# Edits to a nanobody against rat dynein light chain roadblock-type 1

The nanobody covers a surface of dynein light chain roadblock-type 1 from Rattus norvegicus where the N-terminal helix lies beside a β-sheet. Aliphatic side chains line the helix and strands, with charged and polar residues around them.

Target sequence: AEVEETLKRLQSQKGVQGIIVVNTEGIPIKSTMDNPTTTQYANLMHNFILKARSTVREIDPQNDLTFLRIRSKKNEIMVAPDKDYFLIVIQNPTE

Starting nanobody: QVQLVESGGGLVQAGGSLRLSCAASGRTFGIIRLAWFRRAPGKEREFVAAIALLIERTYYTDSVKGRFTISRDHAKNTVSLQMNSLRPEDTAVYYCAAKWLDLERRGISVSWGQGTRVTVSA

All structures and changes in binding described here come from computation rather than measurement. Numbering runs sequentially along each chain and follows no antibody scheme. Each step edits the baseline, meaning the best nanobody up to that point.

## Step 1: p.Phe29Ala

Phe29, in the binder's CDR1, rests against Arg9 of the target helix. The p.Phe29Ala variant's predicted engagement with the target intensifies. Ala29 meets target Gln13 instead, and framework His74 loses contact with target Glu5. The smaller side chain may let the loop settle more comfortably along the helix. The edit enters the baseline.

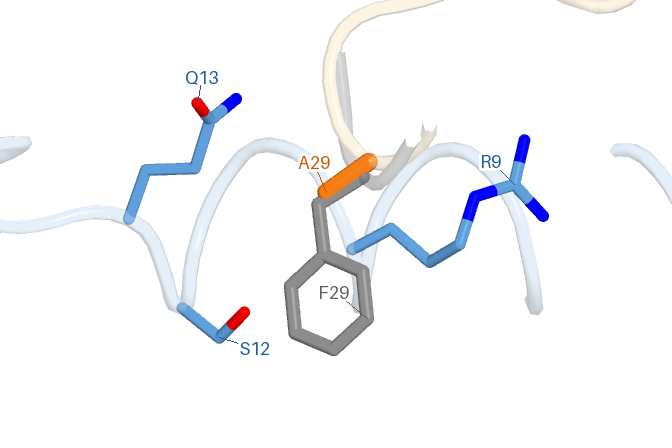
The p.Phe29Ala site, with the old side chain in gray, the new one in orange, and target Arg9, Ser12 and Gln13 in blue. The close-ups each come from a single predicted structure, whose polar contacts are dashed; a bond that most other predictions lack is treated as absent in the text.

## Step 2: p.Ala29His, p.Leu54Trp and p.Arg106Asn

Binder Ala29 touches target Gln13, while Leu54 of CDR2 nestles among target Thr6, Leu7, Leu10, Val21, Tyr85 and Leu87. Arg106 of CDR3 lies against target Arg69, Gln91 and Thr94, forms a salt bridge with Glu76 and hydrogen-bonds to the Asn92 backbone. In the model, these edits together seem highly unfavorable to binding, and the baseline stands.

His29 adds contact with target Arg9, but Trp54 leaves the helix, touching only target Val21, Asp82 and Leu87. Asn106 retains only target Arg69. Tryptophan is plausibly too bulky for its hollow and asparagine too short to reach the acid, although their effects cannot be separated.

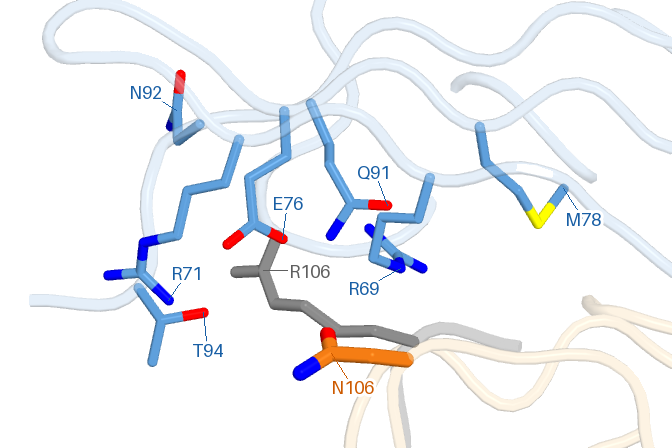
The p.Arg106Asn site with target residues including Arg69, Glu76, Gln91 and Thr94.

## Step 3: p.Arg33Lys, p.Lys99Ala and p.Ile108Val

Arg33 of CDR1 and Lys99 of CDR3 both form salt bridges with target Asp82, and Lys99 also hydrogen-bonds to the target's Pro81 backbone. Ile108 of CDR3 contacts target Ala80. The predicted annotation for the combination is affinity-neutral.

Lys33 preserves its salt bridge, Ala99 has no lasting partner, and Val108 only grazes target Ala80. One positive charge beside Asp82 may suffice, though opposing effects could also cancel. The baseline is unchanged.

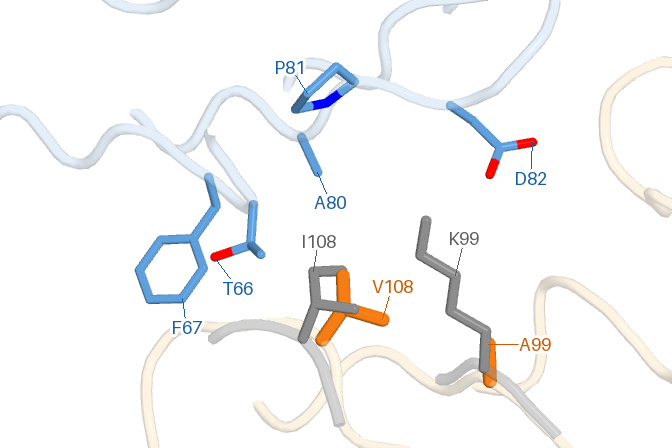
The p.Ile108Val and p.Lys99Ala sites with target Thr66, Phe67, Ala80, Pro81 and Asp82.

## Step 4: p.Lys99His

Here histidine replaces binder Lys99, the partner of target Pro81 and Asp82, with no accompanying edit. The binder's computed hold on the target is neither tighter nor looser. His99 makes no persistent contact, suggesting that the lysine's bonds bring little net benefit, perhaps because they compete with water. Lys99 stays.

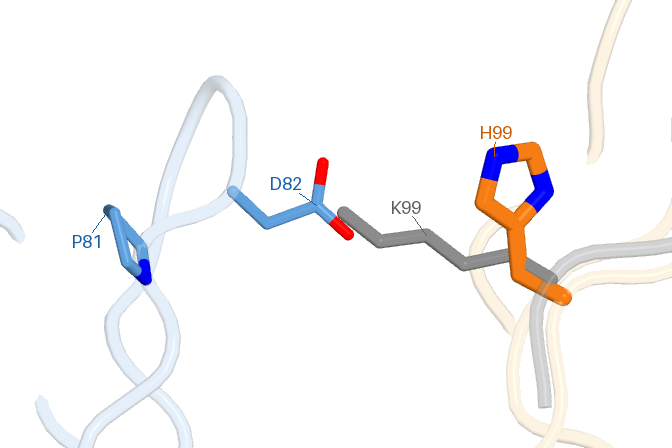
The p.Lys99His site with target Pro81 and Asp82.

## Step 5: p.Ile55Trp

Ile55 of CDR2 leans on target Tyr85. With tryptophan in its place, engagement with the target is expected to fade.

Trp55 reaches target Val21 and Asp82 as well as Tyr85, but binder Leu54 loses its packing against Tyr85, and binder Tyr59 its packing against target Asp84. Binder Arg33 also comes close to the like-charged target Lys83. The large ring appears to gain contacts at its neighbors' expense, and the edit is dropped.

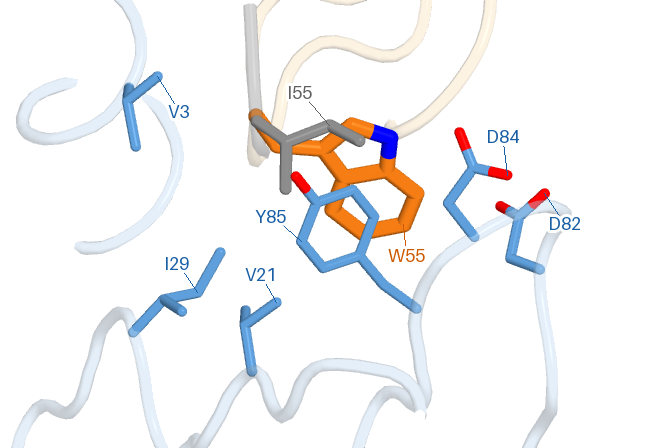
The p.Ile55Trp site with target residues including Val21, Asp82, Asp84 and Tyr85.

## Step 6: p.Ala52Trp, p.Tyr59Glu and p.Arg105Asp

In CDR2, Ala52 skims target Tyr85, while Tyr59 lies across target Lys83 and Asp84 and hydrogen-bonds to the latter. Arg105 of CDR3 has only marginal contact with target Arg69. Placed in the baseline, these edits seem unfavorable to predicted binding.

Trp52 hydrogen-bonds to target Asp82 and touches Lys83. Glu59 pairs with Lys83 but sits near the negative Asp84, and Asp105 finds no stable partner. Binder Ile32 and Leu54 lose target Leu10 and Val21, respectively. Lost packing and added acid beside an acidic loop could both contribute, but no single edit is isolated. None is kept.

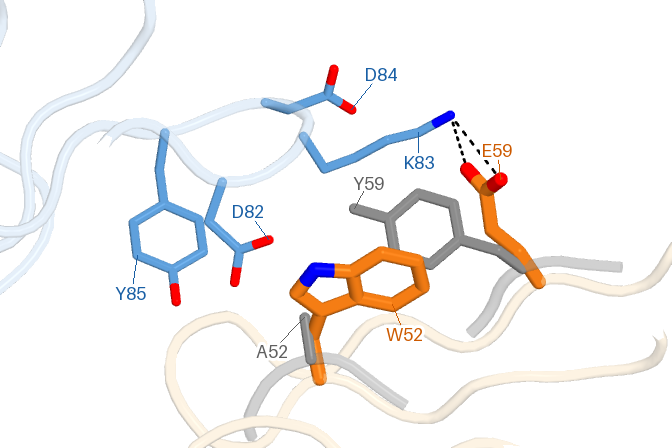
The p.Tyr59Glu and p.Ala52Trp sites with target Asp82, Lys83, Asp84 and Tyr85.

## Step 7: p.Lys99Asn

Binder Lys99, still bonded to target Pro81 and Asp82, becomes asparagine. The computed annotation is slightly affinity-reducing. Asn99 holds neither partner, and binder Ala29 and Arg106 slip away from target Gln13 and Thr94, respectively. Histidine gives up the same lysine bonds without evident cost, so the small penalty may stem from these shifts elsewhere. The baseline keeps lysine.

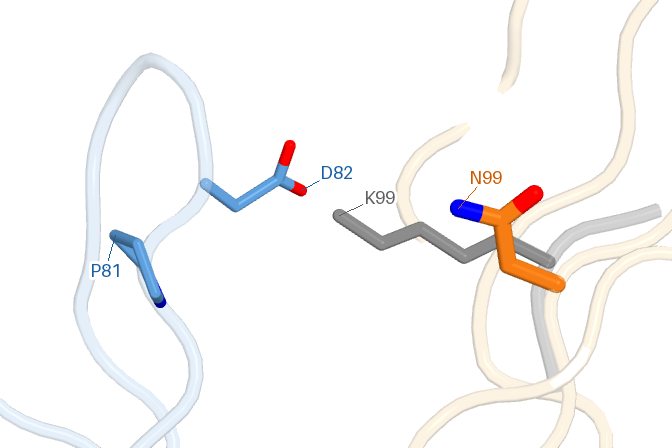
The p.Lys99Asn site with target Pro81 and Asp82.

## Step 8: p.Lys99Arg, p.Leu103Thr and p.Gly107Glu

These edits all fall in CDR3, where Lys99 bonds to target Pro81 and Asp82, Leu103 touches target Gln13, and Gly107 brushes target Phe67 and Met78. The variant's modelled engagement intensifies slightly.

Arg99 reproduces the lysine's bonds. Thr103 keeps Gln13 and adds packing and a backbone hydrogen bond with target Gln91, while Glu107 settles against Phe67. The broader CDR3 contact may explain the gain, although this step cannot apportion it. All three edits are carried forward.

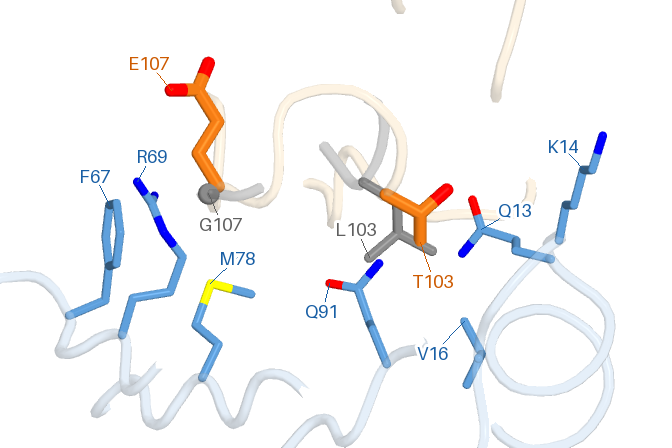
The p.Leu103Thr and p.Gly107Glu sites with target residues including Gln13, Phe67, Met78 and Gln91.

## Step 9: p.Arg33Leu

Binder Arg33 forms a salt bridge with target Asp82 but also presses against the positive Lys83 next to it. Leucine here seems inconsequential for predicted binding. Leu33 scarcely reaches Asp82, so an attraction and a repulsion disappear together and may roughly cancel. The edit is not adopted.

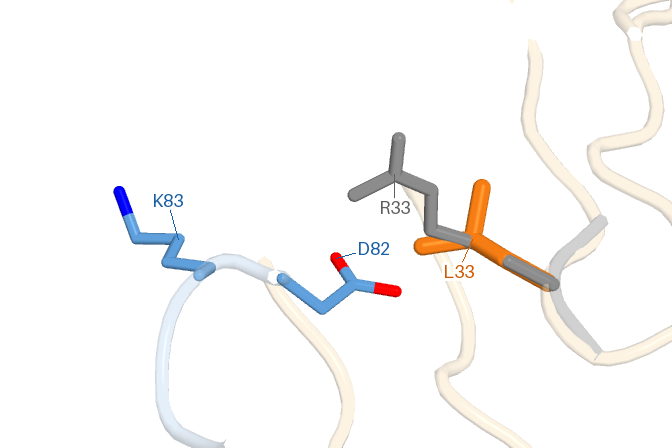
The p.Arg33Leu site with target Asp82 and Lys83.

## Step 10: p.Arg106Ile

Binder Arg106 stretches along target Arg69, Gln91 and Thr94, bonding to Glu76 and the Asn92 backbone. The prediction marks p.Arg106Ile as affinity-reducing.

Ile106 retains the packing and a backbone hydrogen bond to target Arg69, and also touches Glu76 and Met78. The salt bridge and the Asn92 bond are gone, however. Nonpolar contact apparently cannot replace the guanidinium group in this polar site, and Arg106 remains.

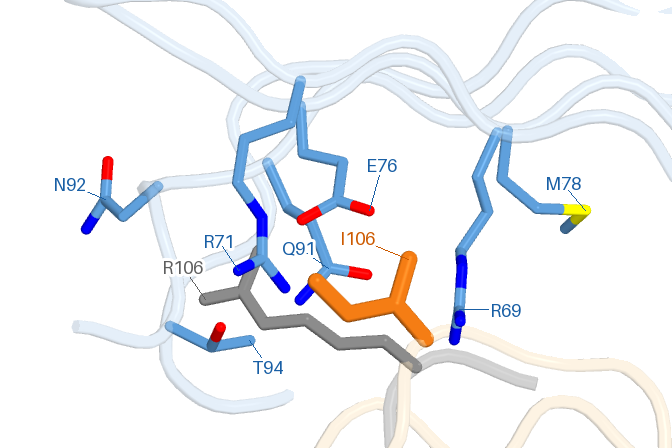
The p.Arg106Ile site with target residues including Arg69, Glu76, Met78 and Asn92.

## Step 11: p.Glu107Trp

Binder Glu107, which lies against target Phe67, changes to tryptophan. The expected effect is a slightly looser hold on the target. Trp107 contacts the same ring and gains no other partner, while binder Ile108 loses target Ala80. The extra bulk may disturb the adjacent packing. The baseline retains glutamate.

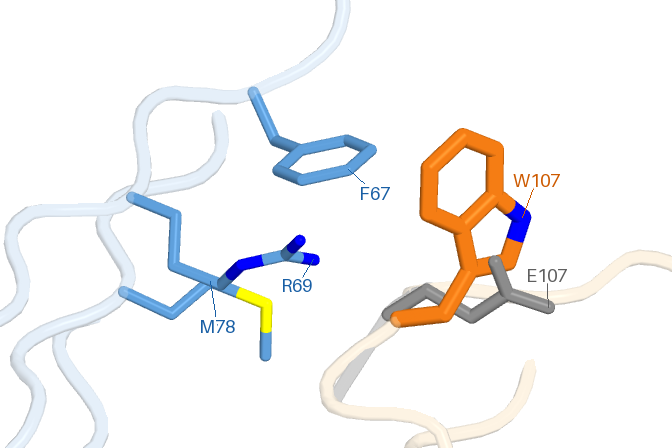
The p.Glu107Trp site with target Phe67, Arg69 and Met78.

## Step 12: p.Ile31Met

Ile31 of CDR1 makes only glancing contact with target Thr6 and Arg9. The methionine variant's predicted engagement remains steady. Met31 forms a backbone hydrogen bond to Arg9 but adds no side-chain packing, consistent with a peripheral position. The edit is set aside.

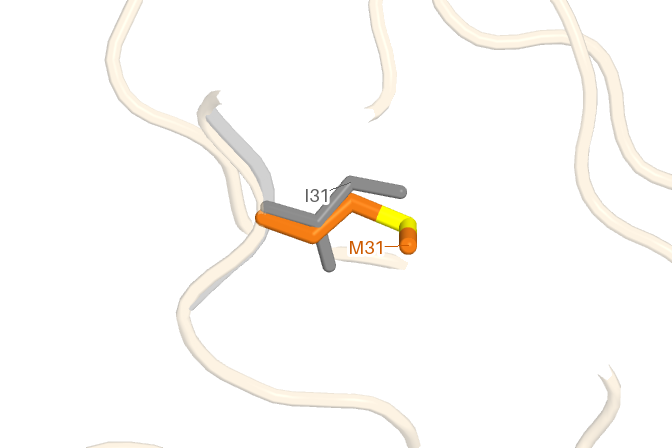
The p.Ile31Met site, with no target residue near enough to be drawn.

## Step 13: p.Leu53Gln

Leu53 of CDR2 sits against target Thr6. Modelled in the baseline, glutamine appears to make little difference to binding. Gln53 keeps that contact and hydrogen-bonds to target Arg9, while binder Ile32 and Arg106 lose target Leu87 and Thr94, respectively. The added polar bonding may merely offset those losses. Leu53 stays.

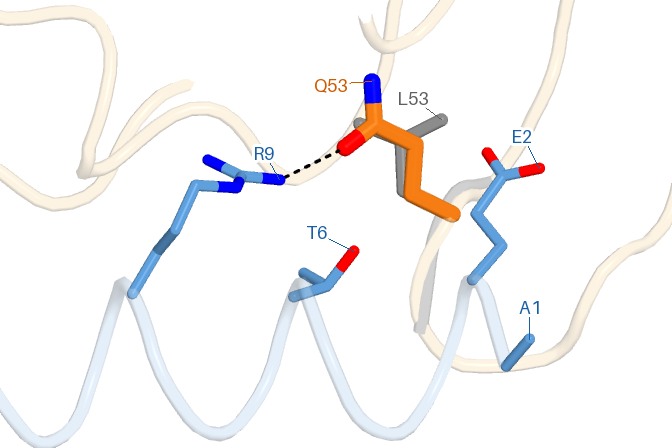
The p.Leu53Gln site with target Ala1, Glu2, Thr6 and Arg9.

## Step 14: p.Thr103Leu

Binder Thr103, in contact with target Gln13 and Gln91, returns to leucine. The predicted annotation is affinity-reducing.

Leu103 keeps Gln13 and the backbone bond to Gln91 but no longer packs against the latter. Binder Ile32 loses target Leu10 and Leu87, and binder Leu101 loses target Val89. This reversal isolates one edit from step 8 and supports a contribution from threonine, whose compact side chain may help neighboring hydrophobic residues sit close. Thr103 is retained.

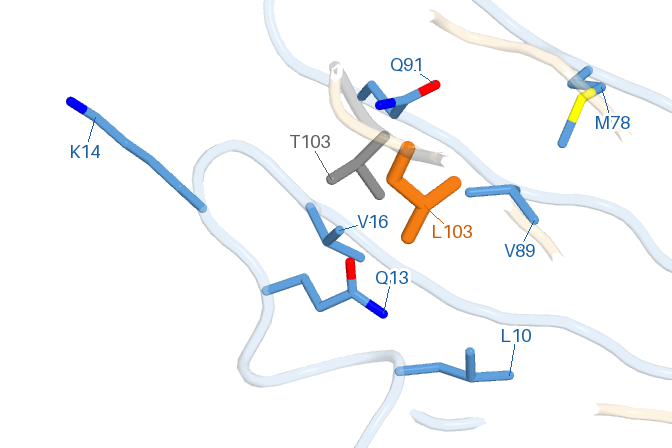
The p.Thr103Leu site with target residues including Leu10, Gln13, Val89 and Gln91.

## Step 15: p.Arg33Lys

Binder Arg33, paired with target Asp82 and close to Lys83, changes to lysine, this time alone. The computed hold on the target is slightly tighter.

Lys33 keeps the salt bridge without crowding Lys83. Elsewhere, binder Leu54 regains target Leu87, and binder Thr103 loses its backbone bond to target Gln91. Lysine plausibly preserves the attraction while easing the repulsion, whereas leucine removes both. The edit joins the baseline.

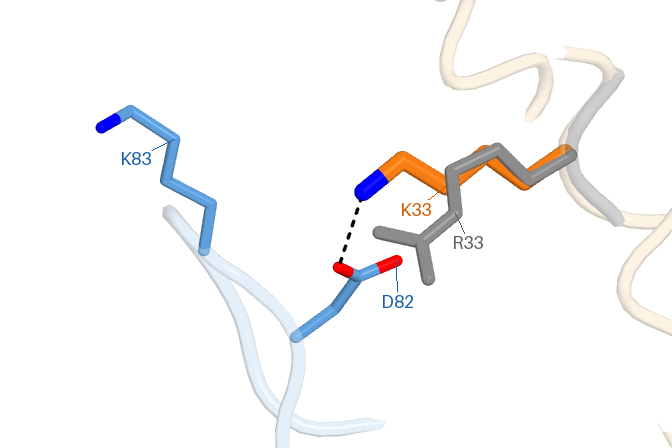
The p.Arg33Lys site with target Asp82 and Lys83.

## Combined edits: p.Phe29Ala, p.Arg33Lys, p.Lys99Arg, p.Leu103Thr and p.Gly107Glu

The best design overall carries the edits of steps 1, 8 and 15. It is predicted to bind far better than the starting nanobody, and its interface is modelled with confidence.

Final nanobody: QVQLVESGGGLVQAGGSLRLSCAASGRTAGIIKLAWFRRAPGKEREFVAAIALLIERTYYTDSVKGRFTISRDHAKNTVSLQMNSLRPEDTAVYYCAARWLDTERREISVSWGQGTRVTVSA

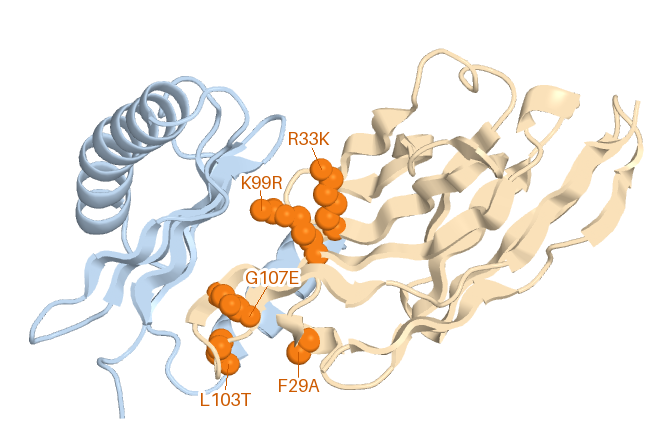
The final complex, with the target in pale blue, the binder in pale orange, and side chains that differ from the start as orange spheres.

The predictions favor a binder that covers the target's hydrophobic center with medium-sized aliphatic side chains. Binder Ile32, Leu54, Ile55, Leu101 and Ile108 fill this role over target Leu10, Val21, Met78, Ala80, Tyr85, Leu87 and Val89. Near target Gln13, compact residues are preferred, namely alanine at binder position 29 and threonine at 103.

Around that center, the predictions favor binder Arg106 facing target Glu76, and binder Lys33 reaching target Asp82 while clearing Lys83. Binder Tyr59 appears to suit target Lys83 and Asp84, though it is never edited alone. Binder positions 31 and 53 tolerate the replacements tried, and position 99 tolerates most.

The changes to avoid are removal of the charge at binder position 106, leucine at 103, and tryptophan at 55 or, more mildly, 107. Combined edits also cast suspicion on tryptophan at 52 or 54 and an acid at 59. On this surface, the predictions generally favor preserving the existing packing over adding bulk to reach new partners.